Redesigning an antibody Fv against a Fis family transcriptional regulator

Target sequence: MPPNKRNQSQVEQRLIKALTKACETAKKHIEGFVWLTHAADYETFPAGFKVVWVFDTQDNKDFALADGAAGYMVDLTEKALKNADVKVRNVATYVYYDSEEECQRTDSGNWPQRMARKGANRKK

Starting Fv: VH: QVQLVQSGAEVKKPGASVKVSCKAFGYTFTSHFMHWVRQAPGQGLEWVGWIHPKTGLARYAQKFQGRVTMTRDTSISTAYMELSRLRSDDTAVYYCARVLRVTDGALDSWGQGTMVTVSS VL: DIQMTQSPSSVSASVGDRVTIACQASQYIYNNLNWYQQRPGKAPQLLIYKASSLQSGVPSRFSGSGSGTDFTLTINSLQPEDFATYYCQQVFTRPKTFGGGTKLEIK

The two are predicted to dock like this:
């Protein structure tokens, strides 16, 4: 049963705050990391939930992932979700990695459009 | 079809160096990380390192740091692994393997392997 | 470094049997685990990625399960071509460590 609108707003505010802290922490340690964003629909949670870690370039994203930064970013995401009282199983399945360069190339920098496509085949 | 074709077997003496090649076919060589994995006779798989063919940047397992160099020639879609100051316990089959997607690290295509024997 | 422990180190089974192979990580790796099959004298081949996703062309009798630290490869209805050594590999952090392998032999 989804929470009422007041509780949904409180959860969202806690999540924004926790993910902002995760973002600030990661900027200190991951070269090329720029920002993160999330999407959540609390009416159907966890359906459509995603946390996207965005790099400046595709090369910097690919280097970080090849070196194992995914583990670090998943750990930061998990901590942020716990601090916000957001429960999901298998946190890594909701974590995505992207770059400004890739978004510019394929979506002309339109992040709302690009975000909508992430995880589209997961309804099954 | 993706294919990785490696250079032939080598016999070396302790203290020498060996350079193994891995030529890629059927995909865009610069778009996929290449890993090197070795297997001593009768033993399991051991990760050696990876190279990013677009930039030439490479990373190695700590035990090989200082003795291994991974390079590539993008004009002929070929990756190389050079191991120096060879010891008898470097005797192994050396594989190159392509990563399909960096997000899962899956080695979806492997070369046939290159046997390197180090004996006096 | 993350240690990957496979068990058993070898198993004997008959055609048609269900075989289960275990892999344990020394720290939490979520679903960042891949499985490989190596037939005698051949290079390894990818079977399973992300713990449970079946690689294209791999028979459906293979399945993977688990997350965190404990993972399982299952072969339902063993076939003659399945006699091989199986390796898990963690891909959560560098170095990308393999398990010690499980040799599957025909009884």
């Amino acid at each position: 049963m989804p929470p009422n609108k007041r509780n949904q707003s409180q959860v969202e505010q806690r999540l924004i705050k926790a993910l902002t802290k995760a973002c600030e922490t990661a900027k200190k340690h991951i070269e090329g990391f720029v920002w993160l964003t999330h999407a959540a629909d609390y009416e159907t949670f966890p359906a459509g939930f995603k946390v996207v870690w965005v790099f400046d370039t595709q090369d910097n994203k690919d280097f970080a992932l090849a070196d194992g930064a995914a583990g670090y970013m998943v750990d930061l995401t998990e901590k942020a979700l716990k601090n916000a009282d957001v429960k999901v199983r298998n946190v890594a399945t909701y974590v995505y990695y992207d770059s400004e360069e890739e978004c510019q190339r394929t979506d002309s920098g339109n992040w709302p459009q690009r975000m909508a496509r992430k995880g589209a085949n997961r309804k099954k | 079809q993706v294919q990785l074709v490696q250079s032939g077997a080598e016999v070396k003496k302790p203290g020498a160096s060996v350079k193994v090649s891995c030529k890629a076919f059927g995909y865009t060589f610069t778009s996929h990380f290449m890993h090197w994995v070795r297997q001593a006779p009768g033993q399991g798989l051991e990760w050696v390192g990876w190279i990013h063919p677009k930039t030439g940047l490479a990373r190695y397992a700590q035990k090989f740091q200082g003795r291994v160099t991974m390079t590539r020639d993008t004009s002929i879609s070929t990756a190389y692994m050079e191991l120096s100051r060879l010891r008898s316990d470097d005797t192994a089959v050396y594989y190159c393997a392509r990563v399909l997607r960096v997000t899962d690290g899956a080695l979806d295509s492997w070369g046939q392997g290159t046997m390197v024997t180090v004996s006096s | 470094d993350i240690q990957m422990t496979q068990s058993p180190s070898s198993v004997s089974a008959s055609v048609g049997d269900r075989v289960t192979i275990a892999c344990q990580a020394s720290q939490y790796i979520y679903n960042n685990l891949n499985w490989y099959q190596q037939r005698p004298g051949k290079a390894p081949q990818l079977l399973i990625y992300k713990a449970s996703s079946l690689q294209s062309g791999v028979p459906s009798r293979f399945s993977g399960s688990g997350s965190g630290t404990d993972f399982t490869l299952t072969i339902n209805s063993l076939q003659p071509e399945d006699f091989a050594t199986y390796y898990c590999q963690q891909v959560f952090t560098r170095p990308k460590t393999f398990g010690g392998g499980t040799k599957l032999e025909i009884k």

The site on this Fis family transcriptional regulator is a mostly helical stretch from Gln58 to Glu78, plus Tyr97 on a strand. It mixes acidic residues (Asp59, Asp62, Asp67, Asp75, Glu78) with nonpolar ones (Phe63, Leu65, Ala66, Val74).

Antibody residues are marked HC (heavy chain) or LC (light chain) and numbered sequentially along each chain; unmarked residues belong to the target. Each mutant is built on and compared with the baseline, the best design so far. All structures and effects on binding come from computation, not measurement.

Problem: HC Arg59 forms a salt bridge with Asp67, and LC Lys96 hydrogen-bonds to the Ala66 backbone. Would HC Arg59His + LC Lys96Gln be worth keeping?

Solution: No, predicted binding declines sharply. The mutant cannot be placed reliably on the target, so its contacts are unknown. Removing two positive charges beside an acidic surface may be costly, but neither replacement is tested alone.

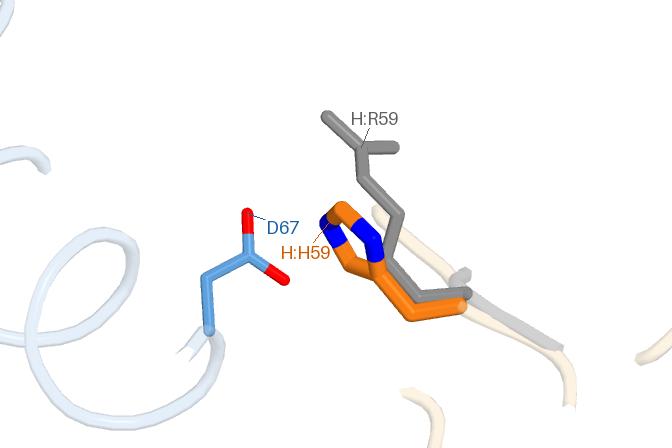
HC Arg59His overlaid on the baseline pose near Asp67, with the old side chain gray, the new one orange and target residues blue. In every panel, a dashed line is a polar contact in that particular model; a bond that most other predictions lack is treated as absent in the text.

Problem: HC His52 grazes Asp59, and LC Lys96 bonds to the Ala66 backbone. LC Tyr30 lies against Val74, Glu78 and Ala92 and hydrogen-bonds to Asp75 and Glu78. Is HC His52Lys + LC Tyr30Ile + LC Lys96Arg expected to bind worse?

Solution: Yes, far worse, with no dependable model of the complex. Isoleucine cannot make the tyrosine's hydrogen bonds, and the two longer side chains may fit poorly despite their complementary charge.

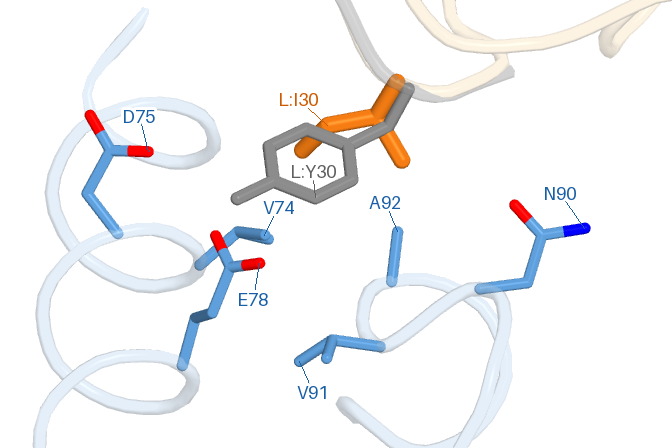
LC Tyr30Ile overlaid on the baseline pose near Val74, Asp75, Glu78 and Ala92.

Problem: LC Tyr30 bonds to Asp75 and Glu78, while LC Arg94 makes a salt bridge with Asp67. Should LC Tyr30Leu + LC Arg94Thr be avoided?

Solution: Yes, predicted binding drops. The new contacts are uncertain, but leucine lacks a hydroxyl and threonine a charge, so two polar attachments are probably lost.

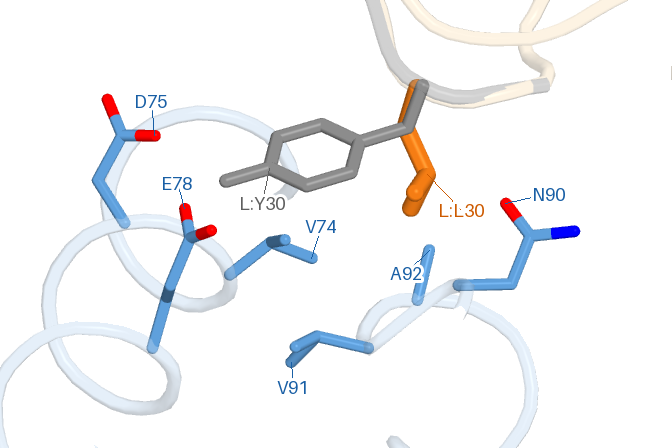
LC Tyr30Leu overlaid on the baseline pose near Val74, Asp75, Glu78 and Ala92.

Problem: LC Phe92 rests on Gly71, and LC Arg94 pairs with Asp67. Is LC Phe92Leu + LC Arg94Tyr an upgrade over the baseline?

Solution: No, it is a large predicted downgrade, without a trustworthy pose. Tyrosine cannot form the salt bridge, and leucine may cover the exposed backbone at Gly71 less well than a flat ring.

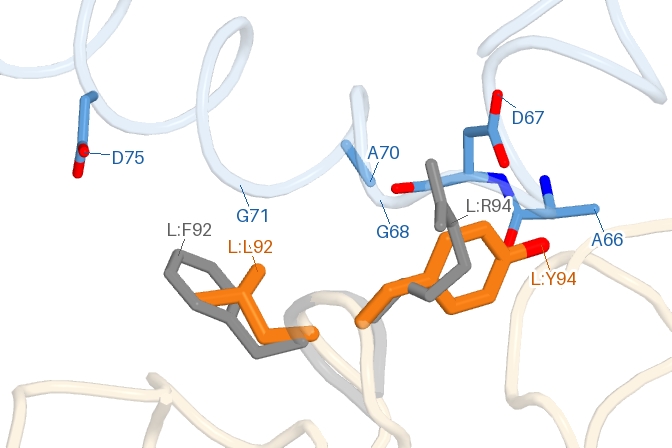
LC Phe92Leu + LC Arg94Tyr overlaid on the baseline pose near Asp67 and Gly71.

Problem: HC Leu57 sits against Phe63, HC Arg101 has no consistent target contact, and HC Thr103 only brushes Leu65 and Tyr97. If HC Leu57Tyr + HC Arg101Asn + HC Thr103Glu were adopted, would it be worth keeping?

Solution: Yes, predicted binding improves, and all three replacements enter the baseline. HC Tyr57 keeps the Phe63 contact, HC Glu103 settles against Tyr97, and HC Asn101 still has no steady partner. Aromatic packing and glutamate's longer reach are plausible contributors, though their effects cannot be separated.

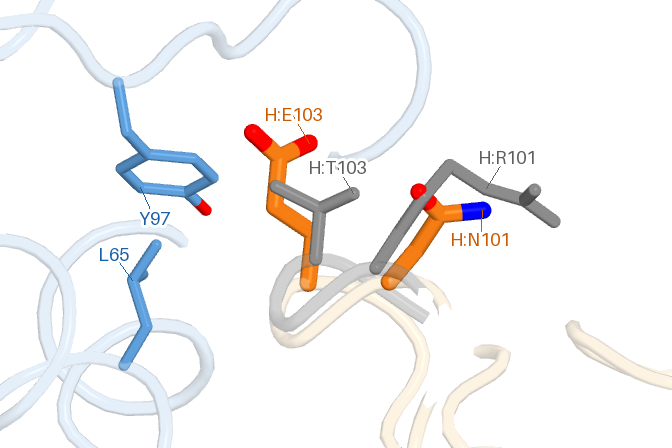
HC Thr103Glu + HC Arg101Asn, shown with Leu65 and Tyr97.

Problem: In this baseline, HC Phe33 contacts Asp62, Phe63 and Ala66, LC Tyr30 touches and hydrogen-bonds to Asp75, and LC Phe92 covers Gly71. Is HC Phe33Tyr + LC Tyr30Phe + LC Phe92Leu predicted to bind worse?

Solution: Yes, much worse, and its placement is uncertain. Conservative replacements can still matter: this set adds a hydroxyl at a possibly snug contact, removes one that bonds to Asp75, and takes the ring off Gly71.

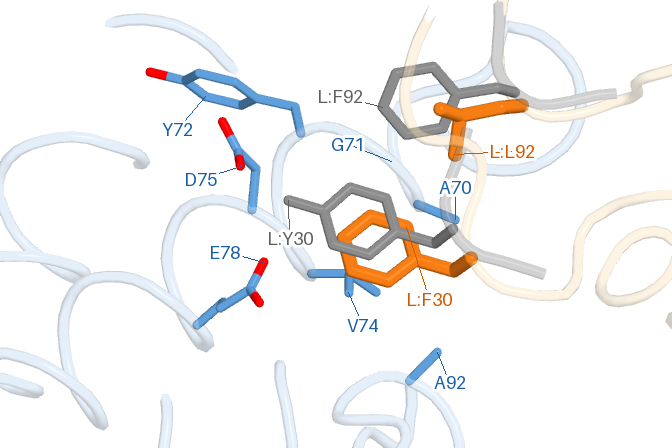
LC Tyr30Phe + LC Phe92Leu, shown with Gly71, Val74 and Asp75.

Problem: HC His52 now leans on Phe63, and HC Lys54 forms a salt bridge with Asp59. Should HC His52Tyr + HC Lys54Arg be avoided?

Solution: Yes, computed binding drops steeply, and no reliable complex emerges. Arginine preserves the positive charge, so the bulk or shape of either new side chain is a likelier cause.

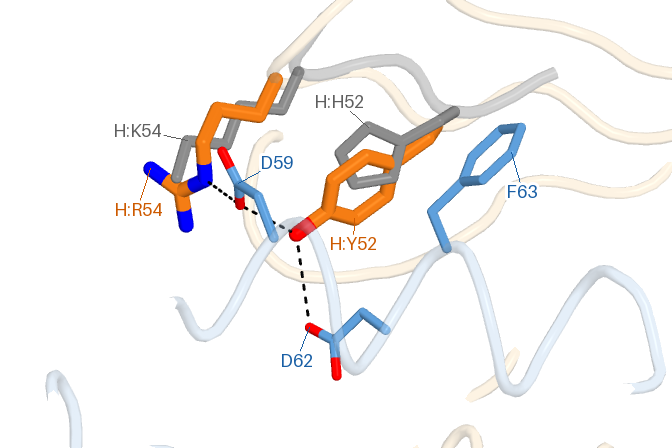
HC His52Tyr + HC Lys54Arg, shown with Asp59, Asp62 and Phe63.

Problem: HC Phe33 spans Asp62, Phe63 and Ala66, and LC Lys96 bonds to the Ala66 backbone. Is HC Phe33Pro + LC Lys96Val an upgrade?

Solution: No, it is a severe predicted downgrade, with contacts left unresolved. Proline removes a central aromatic ring and may distort its loop, while the short valine may leave a gap.

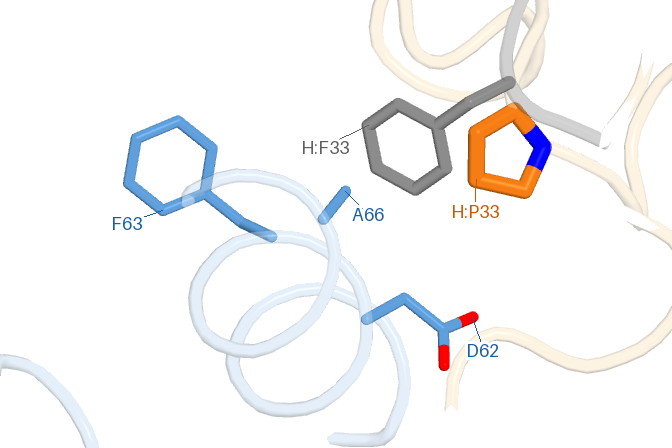
HC Phe33Pro, shown with Asp62, Phe63 and Ala66.

Problem: HC His52 touches Phe63, and HC Val102 nestles against Leu65 and Ala66. Would HC His52Gln + HC Val102Phe be worth keeping?

Solution: No, predicted binding declines greatly. With no dependable pose, the reason is a guess: phenylalanine may be too large for the valine's space, or glutamine may sit poorly beside Phe63.

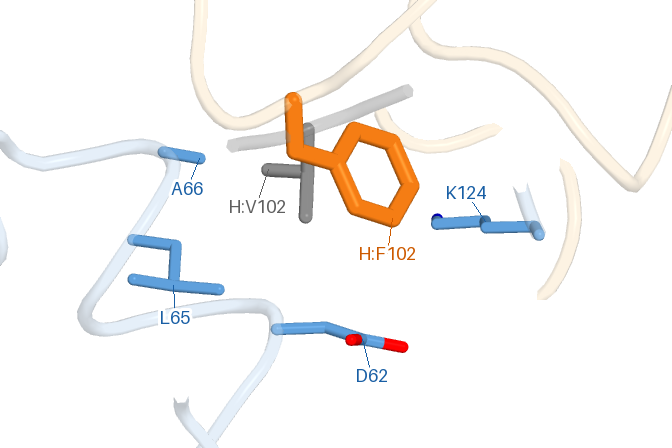
HC Val102Phe, shown with Asp62, Leu65 and Ala66.

Problem: LC Tyr30 bonds to Asp75, and LC Arg94 pairs with Asp67. Is LC Tyr30Gly + LC Arg94Tyr expected to bind worse?

Solution: Yes, worse, and the arrangement of the complex is unclear. Glycine removes the side chain altogether and tyrosine removes the charge, probably leaving both aspartates less well partnered.

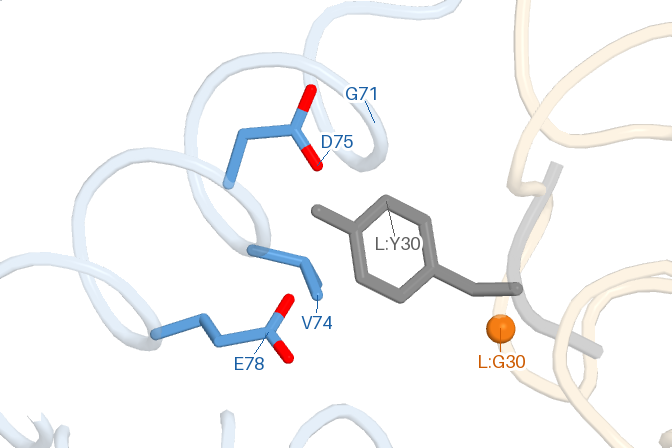
LC Tyr30Gly, shown with Gly71, Val74, Asp75 and Glu78.

Problem: HC His52 lies against Phe63, whereas LC Asn32 makes no consistent target contact. Should HC His52Ser + LC Asn32Ser be avoided?

Solution: No, it boosts predicted binding, and both replacements join the baseline. HC Ser52 only skims Phe63, and LC Ser32 has no steady contact, but HC Trp50 gains packing against Phe63 and a hydrogen bond to Asp67. A small residue at HC 52 may give the tryptophan room, which would fit the losses in mutants carrying lysine, tyrosine or glutamine there. An indirect contribution from LC Ser32 remains possible.

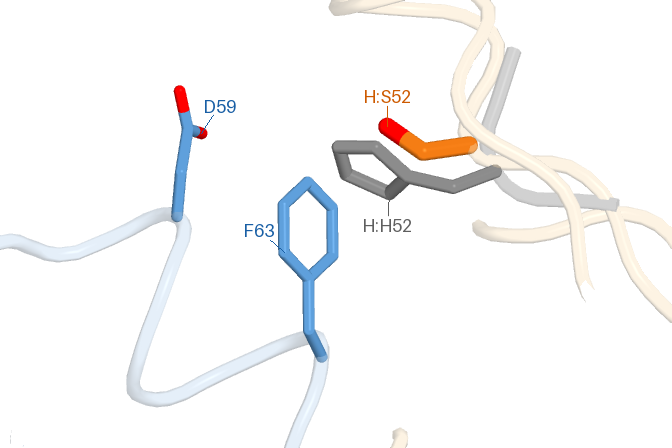
HC His52Ser, shown with Asp59 and Phe63.

Problem: HC Arg59 forms a salt bridge with Asp67, framework residue LC Tyr49 grazes Lys124, and LC Val91 lightly touches Gly68. Is HC Arg59Tyr + LC Tyr49Trp + LC Val91Thr an upgrade?

Solution: No, it is a major predicted downgrade, with no reliable placement. Both mutants that replace HC Arg59 fare badly, suggesting that its charge matters, although each carries other replacements.

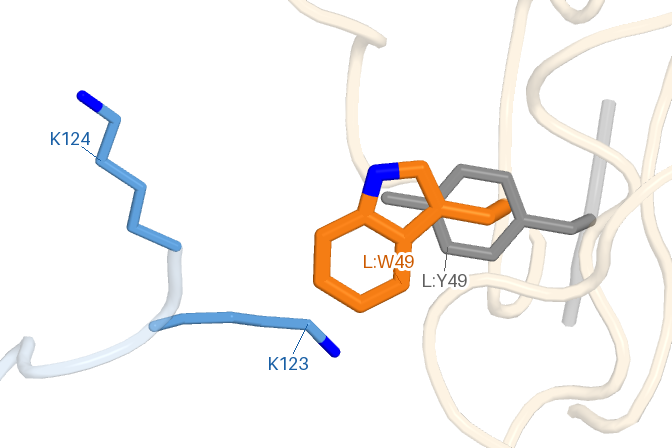
LC Tyr49Trp, shown with Lys123 and Lys124.

Problem: HC Val102 contacts Asp62, Leu65 and Ala66, and HC Glu103 lies along Leu65 and Tyr97. If HC Val102Lys + HC Glu103Thr were adopted, would it be worth keeping?

Solution: No, modelled binding declines sharply. HC Lys102 finds no steady contact, even with Asp62, and HC Thr103 keeps Leu65 but loses Tyr97. This patch seems to reward close packing more than added positive charge.

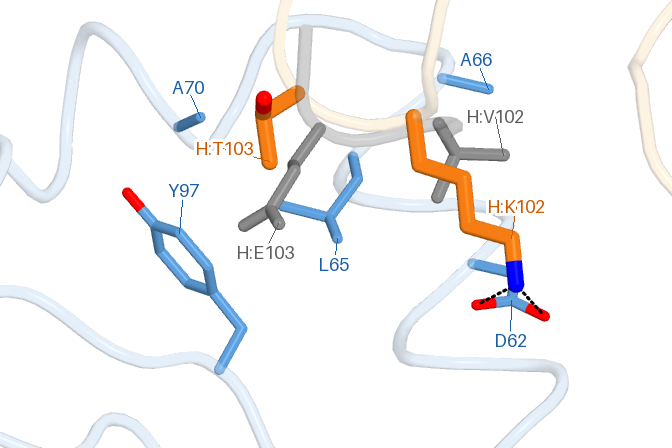
HC Val102Lys + HC Glu103Thr, shown with Asp62, Leu65, Ala66 and Tyr97.

Problem: LC Phe92 rests on Gly71, while LC Lys96 touches Asp67 and hydrogen-bonds to the backbones of Ala66 and Asp67. Is LC Phe92Tyr + LC Lys96Phe predicted to bind worse?

Solution: No, better, and both replacements are kept. LC Phe96 lies against Asp67 without the hydrogen bonds, and LC Tyr92 only brushes Asp67, Gly68, Gly71 and Tyr72. Elsewhere, LC Tyr28 gains packing and a hydrogen bond with Asp75, LC Tyr30 reaches Gly71, and HC Val102 loses Asp62. The light chain appears to settle differently. A ring at LC 96 may fill space in a way glutamine, arginine and valine cannot, but neither replacement can be credited alone.

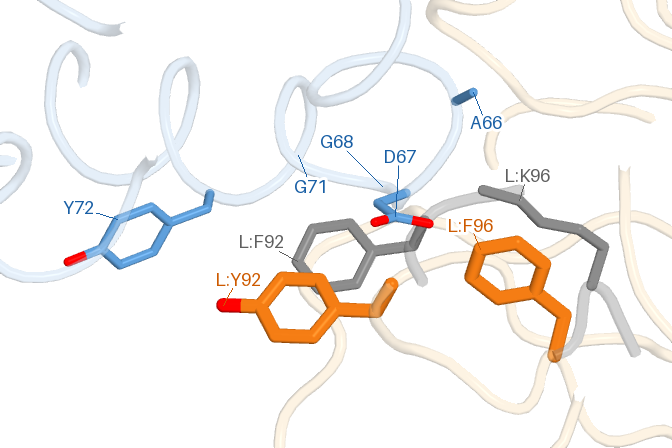
LC Phe92Tyr + LC Lys96Phe, shown with Ala66, Asp67, Gly68, Gly71 and Tyr72.

The best design is HC His52Ser + HC Leu57Tyr + HC Arg101Asn + HC Thr103Glu + LC Asn32Ser + LC Phe92Tyr + LC Lys96Phe. It is predicted to bind far better than the starting Fv, with a confidently modelled interface.

Final Fv: VH: QVQLVQSGAEVKKPGASVKVSCKAFGYTFTSHFMHWVRQAPGQGLEWVGWISPKTGYARYAQKFQGRVTMTRDTSISTAYMELSRLRSDDTAVYYCARVLNVEDGALDSWGQGTMVTVSS VL: DIQMTQSPSSVSASVGDRVTIACQASQYIYNSLNWYQQRPGKAPQLLIYKASSLQSGVPSRFSGSGSGTDFTLTINSLQPEDFATYYCQQVYTRPFTFGGGTKLEIK

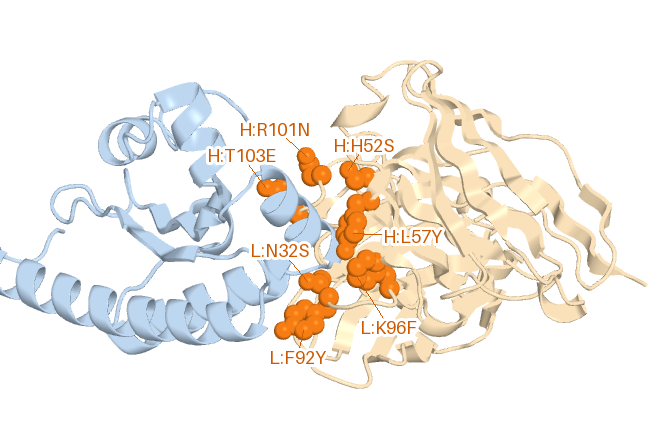
The final complex, with the target pale blue, the Fv pale orange and side chains that differ from the start as orange spheres.

The predictions favor aromatic side chains around Phe63 and Ala66, supplied by HC Phe33, HC Trp50 and HC Tyr57, with a small neighbor at HC 52. They favor a compact nonpolar residue at HC 102 against Leu65, and enough length at HC 103 to reach Tyr97. On the acidic surface, HC Lys54 pairs with Asp59, LC Arg94 pairs with Asp67, and tyrosines at LC 28 and LC 30 meet Asp75. Rings at LC 92 and LC 96 do well together. HC Arg59 also seems worth retaining, although its salt bridge is not among the final contacts.

The predictions disfavor replacing HC Phe33, LC Tyr30 or LC Arg94, putting large side chains at HC 52 or HC 102, and adding positive charge merely because the site is acidic. Every mutant combines replacements, so these preferences for individual positions remain inferences.